# Side-chain replacements in a minibinder against an Hpt domain-containing protein

The target was an Hpt domain-containing protein from a Bacteroidota bacterium.

Target sequence: MADNYSNKTVSNLFYLNELAKGDPDFVKEMIDIFLVDNKEEIQVLEKSIQNQDYLSIKEIAHKMKSTVAFVGIDKLIENELGEIERLTLDKSEIQKIEGLFVKVKDICQKAAEELKPKLEILEE

Starting binder sequence: PSPELIEQAENVRKNLEEIKQKQFKEIRENLSSEEEIEKELDKVAEIISDLVKYVSEKLIERAEERQ

Here is the predicted structure of the unmutated complex.
């Protein structure tokens, strides 16, 4: 029997809600920014891993720390992003980096799926 | 960037600083090990610093794209 993992959200809008001060246009704009940026970051990171481009892996993993904190998934994957970044220094740990990326991608995709409907609700 | 966008970015920085201090208080109240407290404070400070940069940059970028 397949296990459904969808009964608990991964995203947390604490920072966004505190910044918005009840302004739904601010929340919508920031969610839209996250969806665009995170999709691009995941694609670049995946390609960089496939090409064993350790410099690019390090740079994008570092940049993603800000992006993932924005929607509150940082607590779920910050260790993975940090470990990916650290492992690029060894330039020989690509399979371990790829294993860590699987969780990063999964959590980011779940967050995107949770947030896309909020864009539609927040549109006037 | 316009003076209004600069002010908006500064307000973001101020709001995130307030959030940081609130989280610092909660960390100190909920943890008893000085080593654990310092580690958690450092994590929050880094996250808030990164958020300030990210949100400020994206607000400016989005305003420029609308023109």
């Amino acid at each position: 029997m397949a296990d459904n993992y969808s009964n608990k959200t991964v995203s947390n809008l604490f920072y966004l809600n505190e910044l918005a001060k009840g302004d739904p246009d601010f929340v919508k704009e920031m969610i839209d920014i996250f969806l665009v940026d995170n999709k691009e970051e995941i694609q670049v990171l995946e390609k960089s891993i496939q090409n064993q481009d350790y410099l690019s892996i390090k740079e994008i993993a570092h940049k993603m720390k800000s992006t993932v904190a924005f929607v509150g998934i940082d607590k779920l994957i910050e260790n993975e992003l940090g470990e990916i970044e650290r492992l690029t220094l060894d330039k020989s740990e690509i399979q371990k980096i790829e294993g860590l990326f699987v969780k990063v991608k999964d959590i980011c995709q779940k967050a995107a799926e949770e947030l896309k409907p909020k864009l539609e609700i927040l549109e006037e | 960037p316009s003076p209004e966008l600069i002010e908006q970015a500064e307000n973001v920085r101020k709001n995130l600083e307030e959030i940081k201090q609130k989280q610092f208080k909660e960390i100190r109240e909920n943890l008893s090990s000085e080593e654990e407290i310092e580690k958690e404070l450092d994590k929050v400070a880094e996250i808030i610093s990164d958020l300030v940069k990210y949100v400020s940059e994206k607000l400016i970028e989005r305003a420029e794209e609308r023109q």

All structures and binding outcomes described here were predicted by computation rather than measured.

## 1. Variant L51W, R62M

In comparison to the starting design, the binder carrying L51W and R62M, both in helix 2, showed no change in predicted affinity. Neither sequence could be placed reliably on the target, so there were no contacts to compare. The starting design remained the running best.

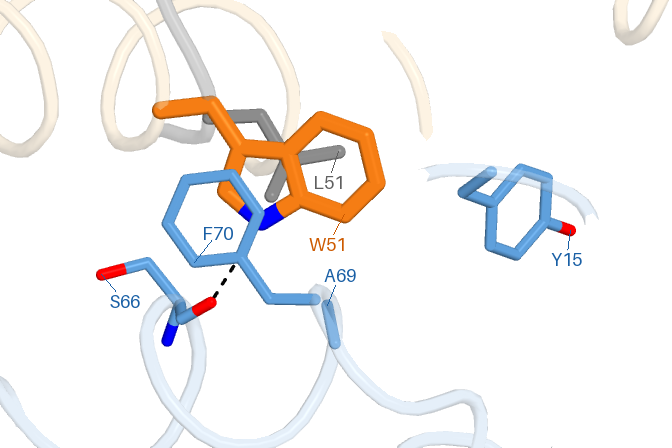
Close-up of L51W with target Y15, S66, A69 and F70, showing the old side chain in gray, the new one in orange and the target residues in blue. Dashes in these pictures mark polar contacts in a single prediction; a bond that most other predictions lack is treated as absent in the text.

## 2. Variant E7A, E35K

With E7A in helix 1 and E35K in helix 2, the modelled association seemed unchanged. Removing one negative charge and reversing another still left the binder without a well-defined position on the target. Neither replacement was kept.

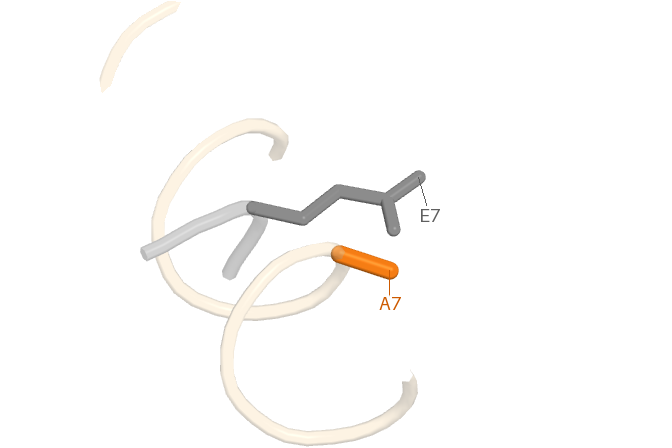
Close-up of E7A, with no target residue near enough to be drawn.

## 3. Variant L16F, L51D

L16F in helix 1 and L51D in helix 2 gave a better binder in the prediction. A credible binding arrangement now emerged, with binder F16 resting against target L19 and F70. Binder D51 formed a hydrogen bond to target Y15 and lay against the rings of Y15 and F70. Unlike leucine, aspartate can accept a hydrogen bond from a tyrosine hydroxyl, which may have helped fix the binder's orientation. This variant alone could not divide the credit, and both replacements were carried forward.

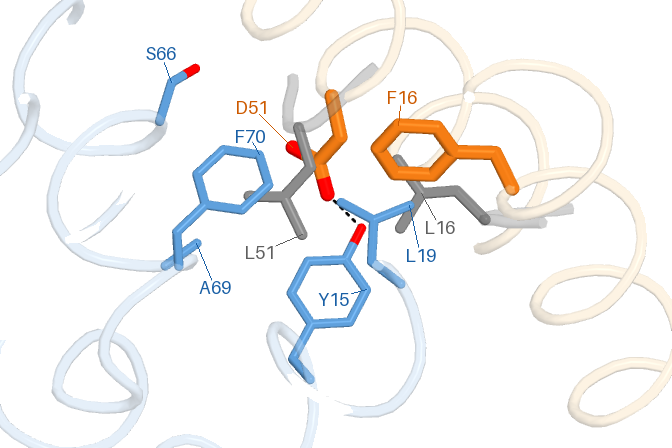
Close-up of L51D and L16F with target Y15, L19, S66, A69 and F70.

## 4. Variant R62K

The R62K variant looked about level with the running best in predicted binding. Binder R62, in helix 2, had formed salt bridges with target E29 and D32 and leaned on E29 and I33. Lysine retained the D32 bridge and the I33 contact but lost E29, suggesting that either long, positive side chain suited this acidic patch. Arginine was retained.

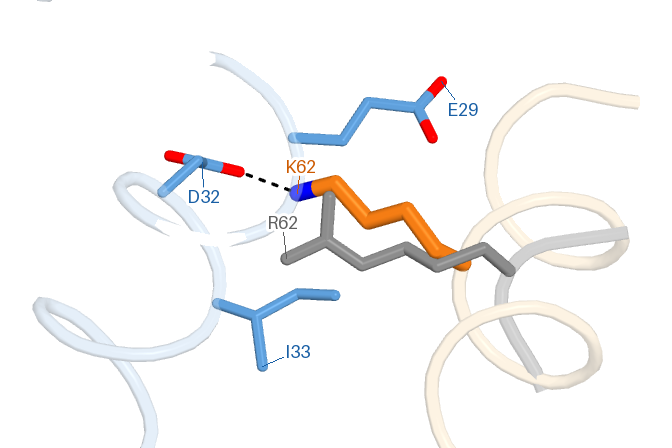
Close-up of R62K with target E29, D32 and I33.

## 5. Variant F16L

The binder carrying the reversion F16L matched the running best in modelled binding. Whereas binder F16 had touched target L19 and F70, leucine touched Y15 and L19, so an aromatic ring appeared dispensable at this stage. Because this variant differed from the start only by L51D, it also pointed to that replacement as the main source of the earlier gain. F16 stayed in place.

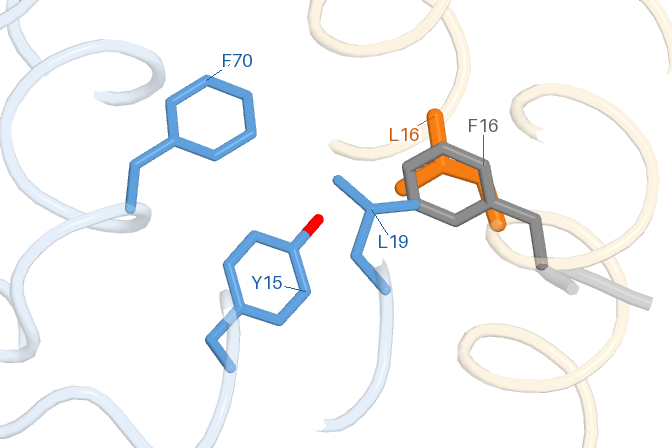
Close-up of F16L with target Y15, L19 and F70.

## 6. Variant Q23R

In comparison to the running best, the binder carrying Q23R showed a gain in predicted affinity. Binder Q23, in helix 1, had made no lasting contact, whereas the longer, positively charged arginine formed a salt bridge with target E18. On helix 2, binder V55 also came to rest against target M30. The gain could have reflected the new charge pair, the added hydrophobic contact or both. Q23R joined the running best.

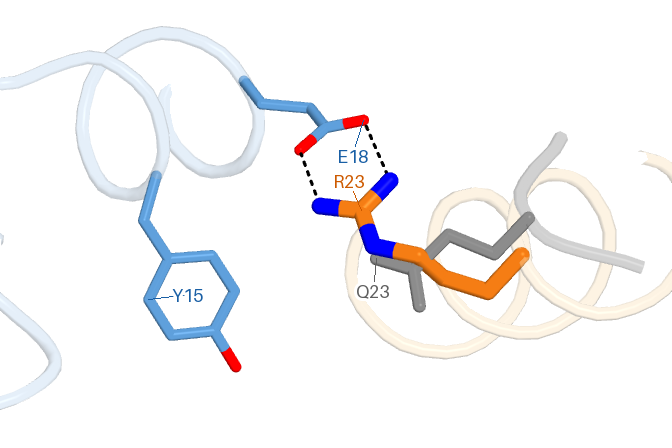
Close-up of Q23R with target Y15 and E18.

## 7. Variant D51Q

With D51Q, the modelled association seemed to improve. Glutamine preserved the hydrogen bond to target Y15 and the packing against Y15 and F70, and it additionally contacted target S66 and hydrogen-bonded to its backbone. Its longer, neutral side chain can both donate and accept hydrogen bonds, which probably suited a site that mixes polar groups with aromatic rings.

Elsewhere, binder Y54 settled against target I33 and K63, and binder K58 no longer lay near the like charge of target K63. The salt bridge from binder R23 to target E18 was lost. D51Q was carried forward.

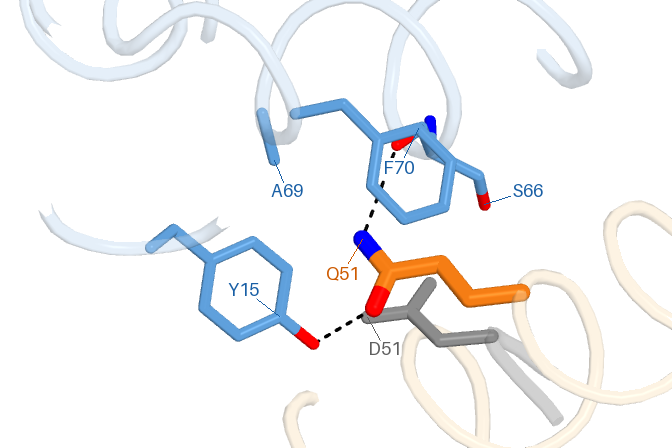
Close-up of D51Q with target Y15, S66, A69 and F70.

## 8. Variant E18R, R23F

E18R and R23F, both in helix 1, gave a worse binder in the prediction. Binder E18 had formed a salt bridge with target K21. Arginine there bonded to the side chain and backbone of the target's own E18, but it also brought a positive charge up against K21. Binder R23 had only grazed target Y15, whereas phenylalanine packed against it. Exchanging attraction for repulsion at K21 was a plausible cause of the loss, although the replacements were not tested separately. Both were discarded.

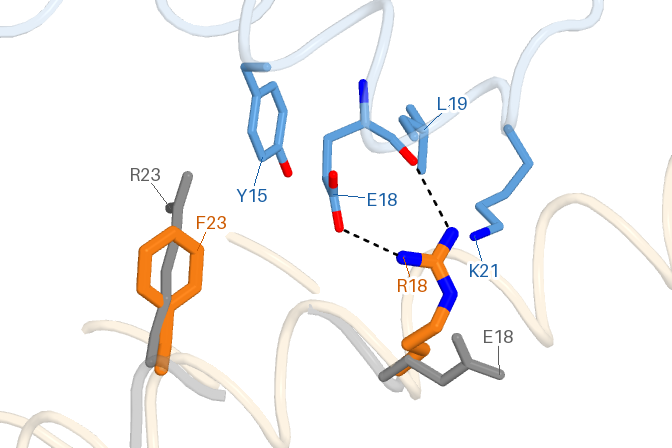
Close-up of E18R and R23F with target Y15, E18, L19 and K21.

## 9. Variant D50N

The D50N variant looked neither better nor worse in predicted binding. At this helix 2 position, aspartate and asparagine alike only brushed target H62 and S66, so the negative charge apparently contributed little. D50 was retained.

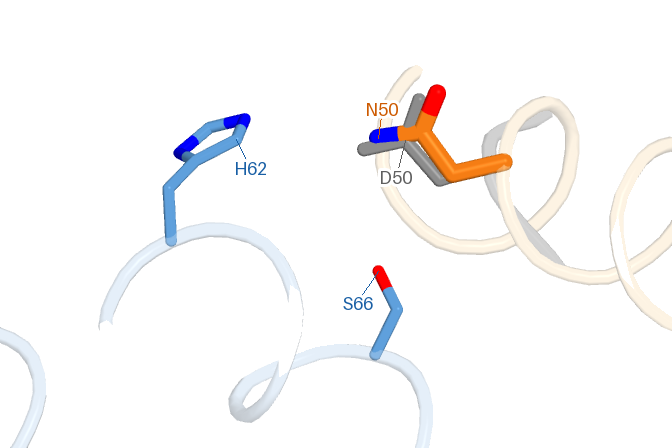
Close-up of D50N with target H62 and S66.

## 10. Variant Q8K, S56I

The binder carrying Q8K in helix 1 and S56I in helix 2 outperformed the running best in modelled binding. Binder Q8 had lacked a consistent partner, but lysine formed a salt bridge with target E29. Neither serine nor isoleucine at position 56 engaged the target, and binder R62 lost its packing against target D32. The new charge pair offered the most direct explanation, but isoleucine might also have stabilized the binder's fold. Both replacements were kept.

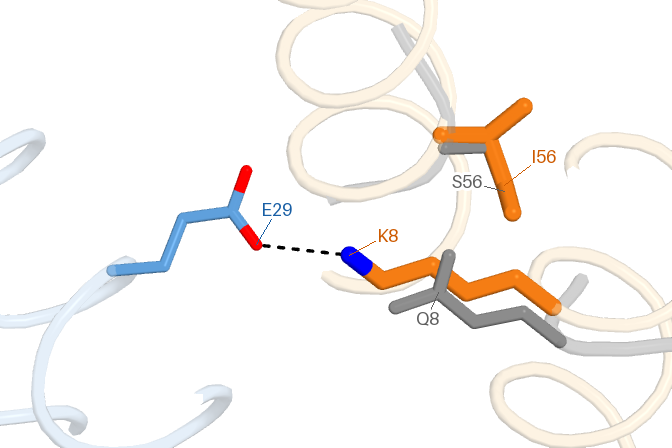
Close-up of Q8K and S56I with target E29.

## 11. Variant N11S

In comparison to the running best, the binder carrying N11S showed no change in predicted affinity. Neither polar side chain at this helix 1 position made sustained contact with the target, consistent with the neutral result. N11 was retained.

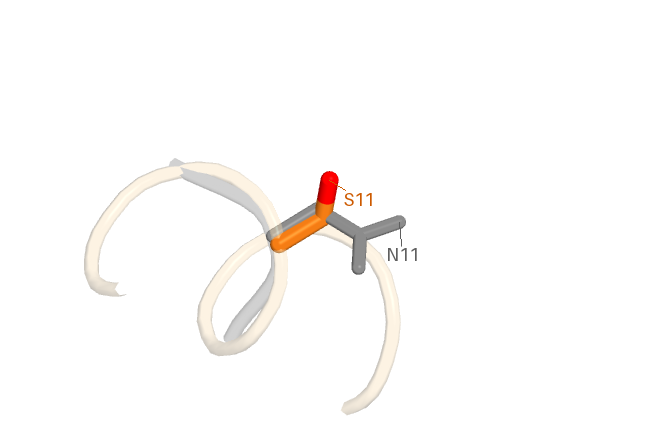
Close-up of N11S, with no target residue near enough to be drawn.

## 12. Variant F16V, E46Q

With F16V and E46Q, the modelled association seemed to deteriorate sharply. Valine at binder position 16 kept the contact with target L19 but lost F70 and, unlike leucine earlier, did not reach Y15. In helix 2, E46Q removed only a glancing contact with target H62. Valine is short and less favorable in helices, so it may have filled the hydrophobic site poorly, but a contribution from E46Q could not be excluded. Neither replacement was kept.

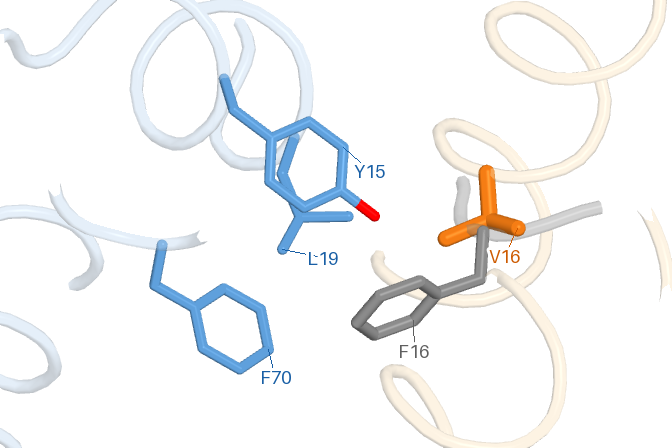
Close-up of F16V with target Y15, L19 and F70.

## 13. Variant I6L

I6L gave no change in predicted binding. This exchange of similar hydrophobic residues lay early in helix 1, where neither had a stable contact with the target. The running best was unchanged.

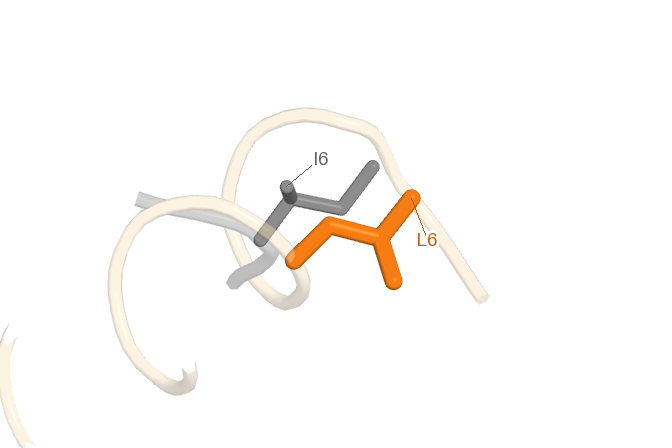
Close-up of I6L, with no target residue near enough to be drawn.

## 14. Variant Q51L

The Q51L variant looked like a large step backward in predicted binding. Binder Q51 had hydrogen-bonded to target Y15 and the S66 backbone while nestling against F70. Leucine can form neither bond with its side chain, and the binder again lacked a reliable placement, despite the other accumulated replacements. This suggested that polar anchoring at position 51 mattered more than hydrophobic bulk, in agreement with the earlier leucine and tryptophan designs. Q51 was retained.

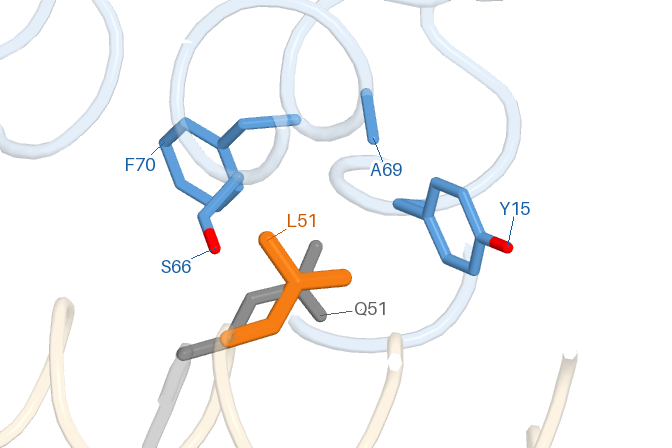
Close-up of Q51L with target Y15, S66, A69 and F70.

## 15. Variant F16Y

The binder carrying F16Y greatly underperformed the running best in modelled binding. Tyrosine still touched target L19 but lost F70. That loss alone did not explain the result, since leucine had also given up F70 without penalty in an earlier background. The added hydroxyl may have been too bulky or too polar for this hydrophobic site. F16 was retained.

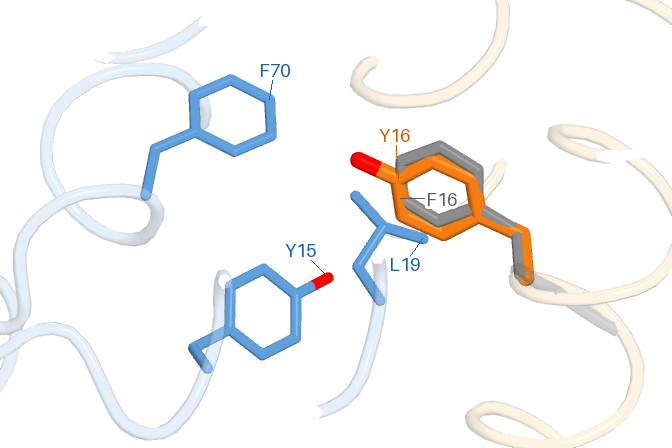
Close-up of F16Y with target Y15, L19 and F70.

## 16. Variant D50E, R66K

In comparison to the running best, the binder carrying D50E and R66K, both in helix 2, showed no change in predicted affinity. Binder D50 by now formed a hydrogen bond to target H62, and the longer glutamate bonded to both H62 and S66. Binder position 66 stayed clear of the interface with either side chain, while binder L59 gained contact with target E29. Why the extra contacts brought no benefit was unclear, and neither replacement was kept.

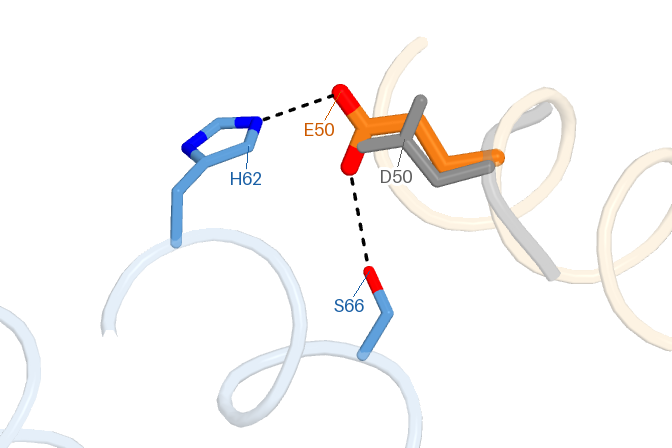
Close-up of D50E with target H62 and S66.

## Final design and target preferences

The best design overall was variant 10, which differed from the start by Q8K, L16F, Q23R, L51Q and S56I. Its predicted binding was far better than that of the starting design, and its interface was modelled with confidence.

Final binder sequence: PSPELIEKAENVRKNFEEIKQKRFKEIRENLSSEEEIEKELDKVAEIISDQVKYVIEKLIERAEERQ

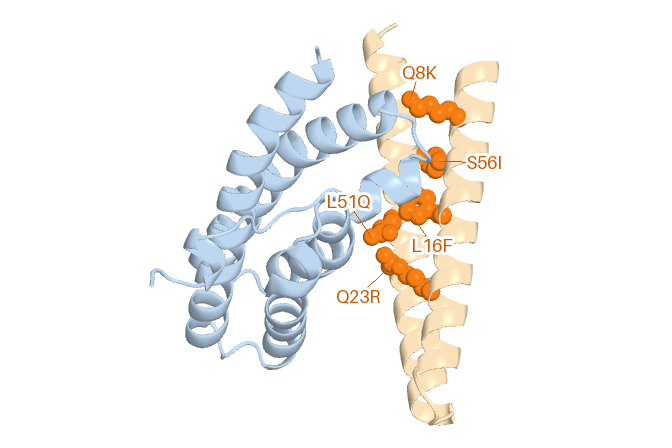
The whole final complex, with the target in pale blue, the binder in pale orange and the side chains that differ from the start as orange spheres.

The predictions favored a polar anchor at binder position 51, with glutamine bonding to target Y15 and the S66 backbone, and aspartate a less favorable alternative. Position 16 called for a sizeable nonpolar side chain against target L19, either phenylalanine or, in an earlier background, leucine. Binder V12, I19, Y54 and V55, which were never varied, completed the packing over target Y15, L19, F26, M30, I33 and F70.

Around this core, the models favored complementary charges. Binder K8 and R62 faced target E29, R62 also paired with D32, and K58 paired with D37. Binder K22 met target E18, and binder E18 met target K21. Position 50 tolerated several polar residues, and conservative replacements at positions 6 and 11 made little difference.

The predictions argued most clearly against leucine at position 51 and tyrosine at position 16. Less certainly, because each was accompanied by another replacement, they also argued against tryptophan at position 51, valine at position 16 and a positive charge at binder position 18, beside target K21.